Biochemist: The target is a C-type lectin domain-containing protein from Muroidea: MSILVIIIHFIVQILERSQQQVSIQKAYAPCPRNWIGVQNKCFYFSEDSSTWTLSQKFCLEQKAQLARFDNMEELNFLKRYKGTSDYWIGLHRESPEHPWRWMDNTEYNSSVPIRGVEDYAYLNSNGISSARIYADRRWICSKPHSYILQCQIPFVSF

The starting design is a 64-residue minibinder: MIEEIRRLRRRMYEIIGDYIKRLAKRVEQMPESEETREILDILEELYKFVSRLEQEELLRELEE

This is the structural model for those sequences.
Amino acid sequence: MSILVIIIHFIVQILERSQQQVSIQKAYAPCPRNWIGVQNKCFYFSEDSSTWTLSQKFCLEQKAQLARFDNMEELNFLKRYKGTSDYWIGLHRESPEHPWRWMDNTEYNSSVPIRGVEDYAYLNSNGISSARIYADRRWICSKPHSYILQCQIPFVSF
Amino acid sequence: MIEEIRRLRRRMYEIIGDYIKRLAKRVEQMPESEETREILDILEELYKFVSRLEQEELLRELEE
């Protein structure tokens, strides 16, 4: 058997293995203790009651905001998990003539109505309603999952 | 100390907020009318104002 053919074959095998690509994977860290993970978000359901303003302050201190939902799956989860209590969420408006907005000021655009005549939204057994800013309710915070970049390098075994 | 004065001021805003909530609860026990709704609107605006003052005090602390 030709030594040259063996050497060439071995070099080709090494070159093919050396062209392996480095990949970076995202891995989500688990939600903090007492927070519930749903899709790419963490939710916190308070056991205490407070005003809308103080509830938001609590969420901000946790590097979160009063709850946002982006789809019906998240809303249905919130409705199911909340039980029988009412919970503040992160929807507000300047007056009844103004559109509802999330905490980042993006406009609420959903077919789910917000009932009532007040300017601060909360979740009840029937859906979303409104109340005055100083009313006491439990609250829900939400924040994105934290994630860790993982570098994955395939190895060539010898 | 400046920190003690700021803590007392934040405490004062909390107390004022609690009185506003107590007044609103009393007014809500009255028969609903245009007058009671106007009073509740005023109390809500006062609560927003006091809450903003508390926030501004906290921001000053963070800048130091």

Where do they meet?

Structural biologist: The binder's first two helices lie against the target's loop from Arg132 to Asp136, the Glu118 to Tyr120 stretch, and Thr51 with the helix that follows it. All structures and binding effects here come from prediction, not laboratory measurement.

Biochemist: Each round changes the best design so far. Would p.Glu44Val tighten or loosen the grip?

Structural biologist: Loosen it sharply, by prediction. Glu44, on the binder's second helix, forms a salt bridge with target Arg132, hydrogen-bonds to the Ile133 backbone and rests against Tyr134. Valine can make neither polar link, and no reliable pose emerges.

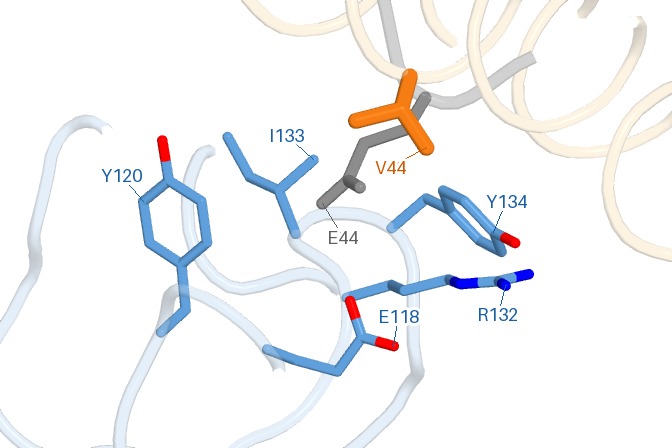
The p.Glu44Val change near target Arg132, Ile133 and Tyr134, with the old side chain gray, the new one orange and target residues blue. Here and below, any dashes link polar atoms that lie close in one sampled model; only those that persist from model to model count as bonds in the text.

Biochemist: Does p.Arg37Glu improve, impair or maintain binding?

Structural biologist: It likely impairs it. Binder Arg37 pairs with target Glu118, despite sitting near the like-charged Arg132. Glutamate pairs with Arg132 instead, apparently a poor trade, perhaps because it puts another acid near Glu118.

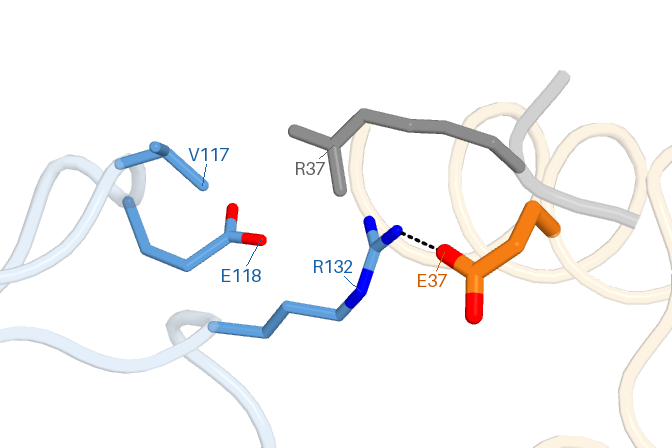
The p.Arg37Glu change beside target Glu118 and Arg132.

Biochemist: How does p.Lys21Leu + p.Leu58Gln affect the bound state?

Structural biologist: It is predicted to be strongly destabilised, with no dependable pose. Lys21, on the binder's first helix, lies against target Thr51 and pairs with Asp136, while binder Leu58 only grazes target Lys57. I suspect the lost salt bridge, but neither change is isolated.

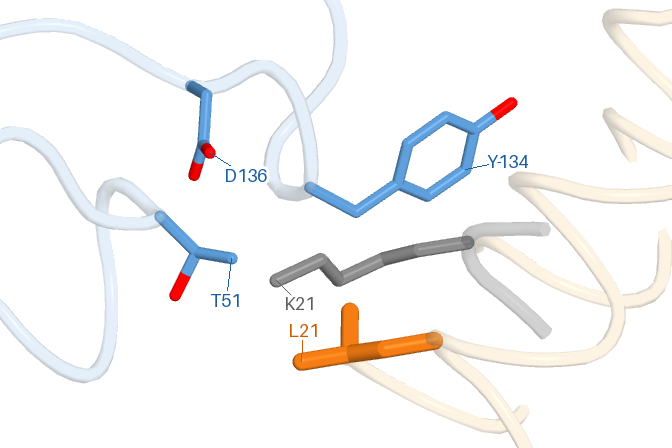
The p.Lys21Leu change near target Thr51, Tyr134 and Asp136.

Biochemist: Does p.Tyr47Thr compromise recognition?

Structural biologist: Yes, predicted recognition suffers, and the pose is uncertain. Binder Tyr47 hydrogen-bonds to target Thr51 and lies across Ile133 and Tyr134. Threonine has a hydroxyl but is probably too short to span them.

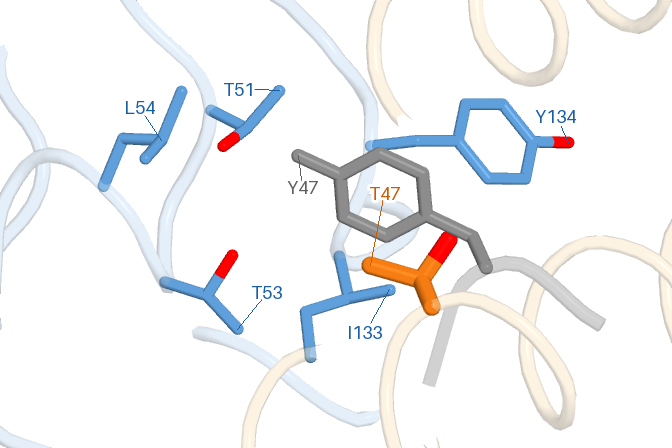
The p.Tyr47Thr change among target Thr51, Ile133 and Tyr134.

Biochemist: Does p.Glu44Trp strengthen binding?

Structural biologist: No, predicted binding is far weaker, again without a trustworthy pose. Bulk seems no substitute for the carboxylate that engages target Arg132 and the Ile133 backbone.

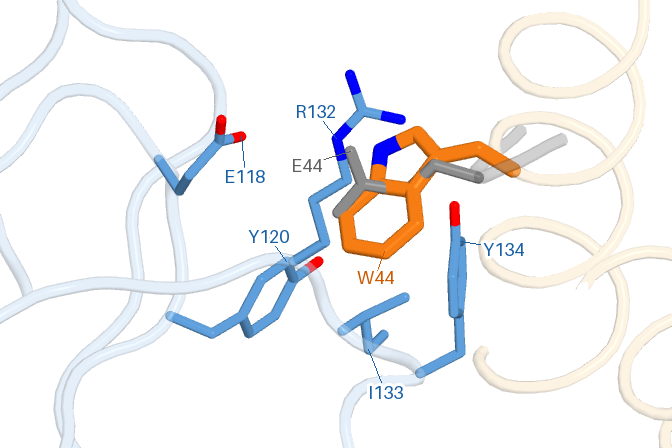
The p.Glu44Trp change facing target Arg132, Ile133 and Tyr134.

Biochemist: Would p.Leu8Ile + p.Leu58Ala tighten or loosen the grip?

Structural biologist: The prediction is tighter, making this the best design so far. Binder position 8 has no steady target contact either way, and alanine gives up Leu58's faint touch on target Lys57. The contacts don't explain the gain.

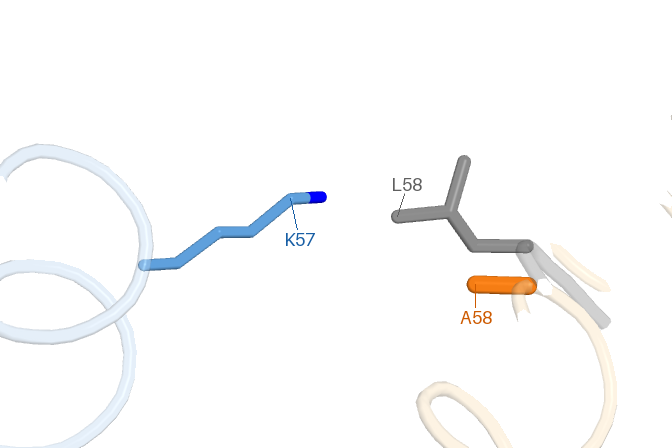
The p.Leu58Ala change near target Lys57.

Biochemist: What is your estimate for p.Lys21Tyr + p.Tyr47Met?

Structural biologist: It likely impairs binding severely, and no convincing pose appears. The binder gives up both the charge that pairs with target Asp136 and the hydroxyl that bonds to Thr51, so this round cannot apportion the loss.

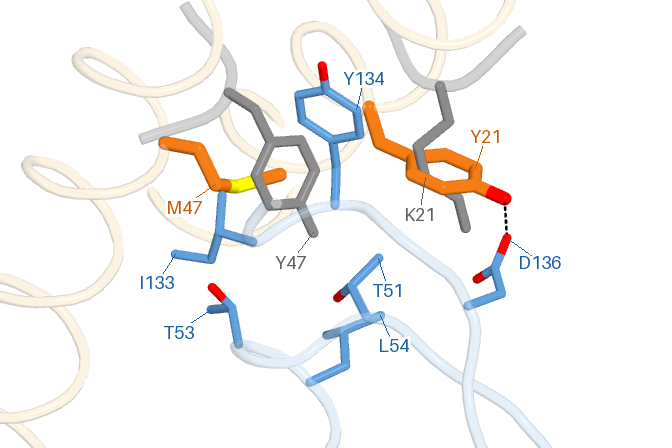
The p.Lys21Tyr + p.Tyr47Met changes around target Thr51, Ile133, Tyr134 and Asp136.

Biochemist: What does p.Gln55Ile do to the bound state?

Structural biologist: It is predicted to stabilise it, and we keep the change. Gln55, on the binder's second helix, has no lasting target contact, whereas isoleucine settles against target Thr53 and Lys57. Binder Ser51 also gains a hydrogen bond to Thr53, and Ala58 reaches Lys57. The nonpolar side chain plausibly seats this stretch against the target's helix.

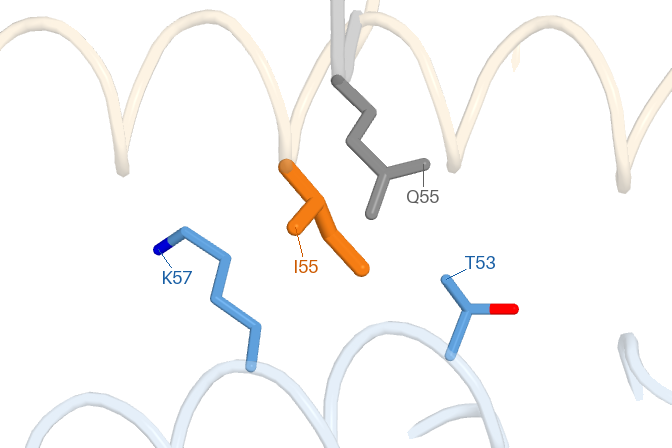
The p.Gln55Ile change beside target Thr53 and Lys57.

Biochemist: Does p.Leu43Asn + p.Ile55Val compromise recognition?

Structural biologist: No, predicted recognition is about the same, so neither is carried forward. Binder residue 43 skims target Tyr134 before and after. Valine keeps Lys57 but loses Thr53, perhaps offset by binder Ile20 and Leu40 meeting target Tyr134 and Arg132, respectively.

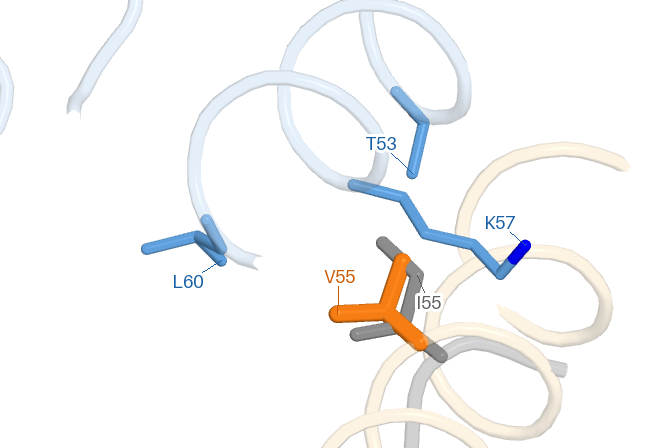
The p.Ile55Val change near target Thr53, Lys57 and Leu60.

Biochemist: Does p.Glu44Leu + p.Ile55Leu strengthen binding?

Structural biologist: No, it is expected to be much weaker. Binder Leu55 keeps target Thr53 and Lys57 and adds Gln56, but Leu44 retains only Tyr134, and binder Asp41 loses its salt bridge to Arg132. The earlier rounds make position 44 the likelier cause.

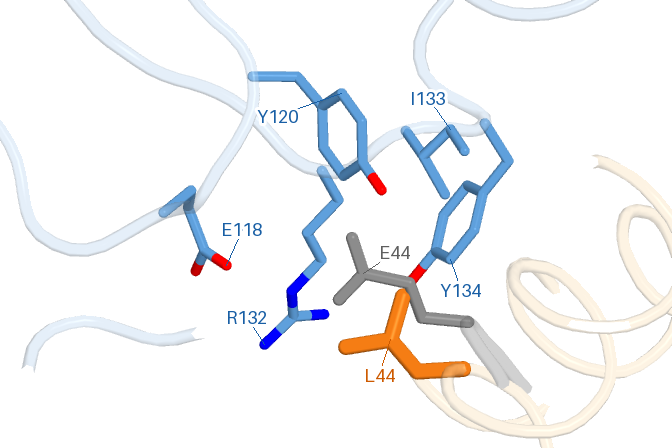
The p.Glu44Leu change by target Arg132, Ile133 and Tyr134.

Biochemist: Would p.Tyr47Met alone tighten or loosen the grip?

Structural biologist: Loosen it greatly, in the prediction. Methionine still covers target Ile133 and Tyr134 but loses Thr51, hydrogen bond included. Nonpolar contact alone seems insufficient, and this change could account for the earlier result with p.Lys21Tyr.

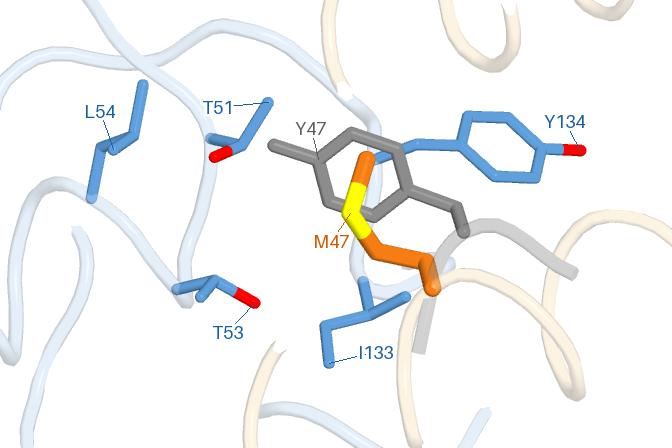
The p.Tyr47Met change near target Thr51, Ile133 and Tyr134.

Biochemist: Does p.Glu44Val improve, impair or maintain binding on the present design?

Structural biologist: It likely impairs it heavily. Valine merely brushes target Tyr134, the pose shifts, and binder Asp41 again parts from Arg132. New contacts from the binder's first helix do not compensate, suggesting that Glu44 holds the binder in register.

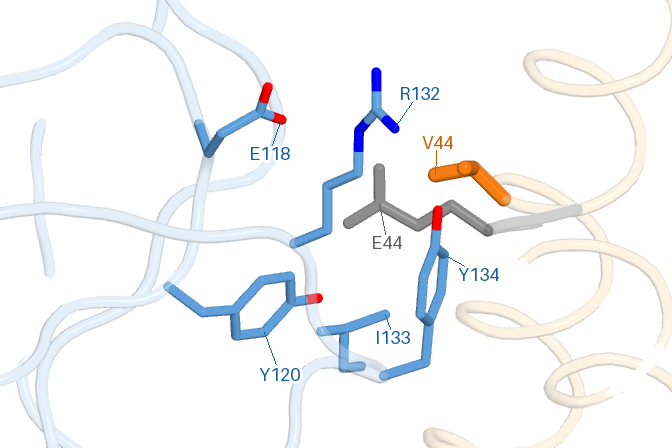
The p.Glu44Val change opposite target Arg132, Ile133 and Tyr134.

Biochemist: How would you characterise the bound state with p.Leu43Asp?

Structural biologist: Greatly destabilised, according to the prediction. Both side chains just graze target Tyr134, so the contacts offer no explanation. Since neutral asparagine is tolerated alongside p.Ile55Val, the cost may lie in placing a charge in a partly sheltered spot.

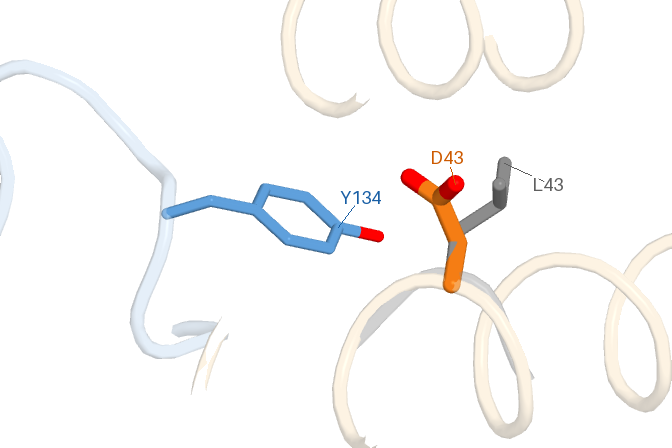
The p.Leu43Asp change next to target Tyr134.

Biochemist: Does p.Ile2Ser + p.Glu54Met compromise recognition?

Structural biologist: No, predicted recognition improves, and both are kept. Binder position 2 stays off the interface. Binder Glu54 by now hardly reaches target Leu54, whereas methionine rests on Thr53. Binder Tyr47, Lys48 and Leu62 also pick up target Thr53, Asp119 and Leu60, respectively. Better packing is plausible, though the two changes cannot be separated.

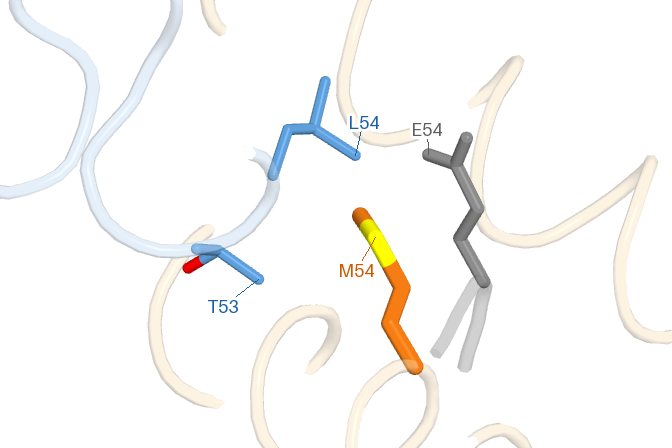
The p.Glu54Met change beside target Thr53 and Leu54.

Biochemist: Does p.Lys21Tyr alone strengthen binding?

Structural biologist: Yes, it is predicted to, giving a new best design so far. Tyrosine keeps the contact with target Thr51 and replaces lysine's salt bridge to Asp136 with a hydrogen bond and packing. Binder Lys25 supplies a positive partner for Asp136, which may make Lys21's charge dispensable.

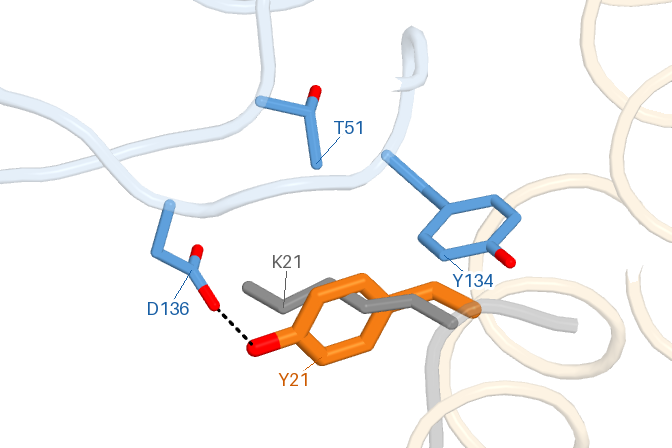
The p.Lys21Tyr change near target Thr51, Tyr134 and Asp136.

Biochemist: Would p.Tyr21Phe tighten or loosen the grip?

Structural biologist: The modelled grip loosens. Phenylalanine lies against target Thr51 and Tyr134, but without the hydroxyl it lets go of Asp136, as does binder Lys25. This position appears to want a polar tip.

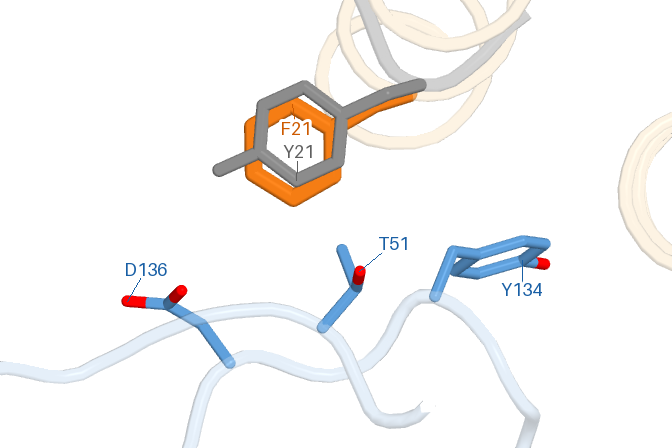
The p.Tyr21Phe change among target Thr51, Tyr134 and Asp136.

Biochemist: And your estimate for p.Tyr47Leu + p.Ser51Asp?

Structural biologist: It likely impairs binding badly. Binder Asp51 preserves serine's hydrogen bond to target Thr53. Leu47 touches Ile133 and Tyr134 but abandons Thr51 and Thr53, and binder Met54 also leaves Thr53. That fits the other replacements of Tyr47, although the added charge may contribute.

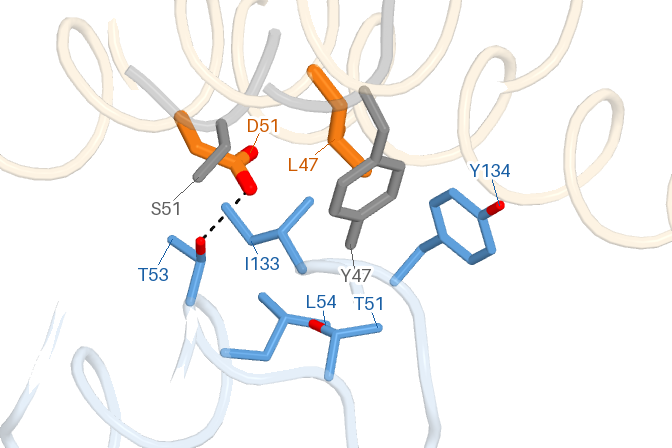
The p.Tyr47Leu + p.Ser51Asp changes near target Thr51, Thr53, Ile133 and Tyr134.

Biochemist: Which design is best overall?

Structural biologist: The one carrying p.Ile2Ser + p.Leu8Ile + p.Lys21Tyr + p.Glu54Met + p.Gln55Ile + p.Leu58Ala. It is predicted to bind far better than the start, with a confidently modelled interface.

Its sequence is: MSEEIRRIRRRMYEIIGDYIYRLAKRVEQMPESEETREILDILEELYKFVSRLMIEEALRELEE

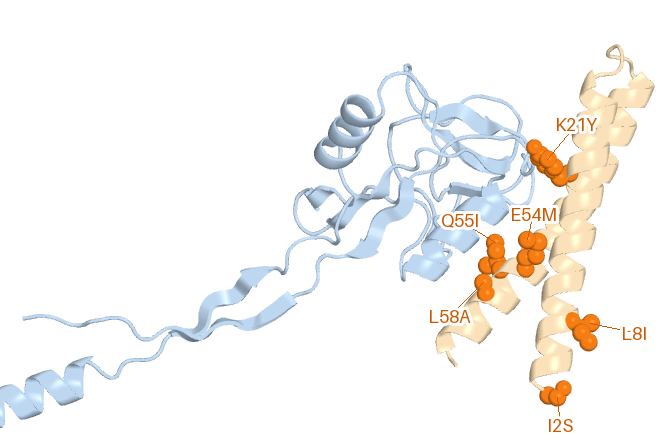
The whole final complex, with the target pale blue, the binder pale orange and side chains that differ from the start as orange spheres.

Biochemist: So what does this target want from a binder?

Structural biologist: The predictions favor glutamate at binder position 44, engaging target Arg132 and the Ile133 backbone, with Asp41 alongside. They favor tyrosine at 47, reaching from Ile133 to Thr51, and tyrosine at 21, bonding to Asp136 with support from Lys25. Along the target's helix, Ser51 hydrogen-bonds to Thr53, and nonpolar side chains suit binder position 55 and possibly 54.

They disfavor hydrophobic replacements for Glu44, smaller side chains at 47, losing the polar tip at 21, and acids at 37 or 43. Added nonpolar contact seems to help along the target's helix, provided the polar links around Thr51 and the Arg132 to Asp136 loop stay intact.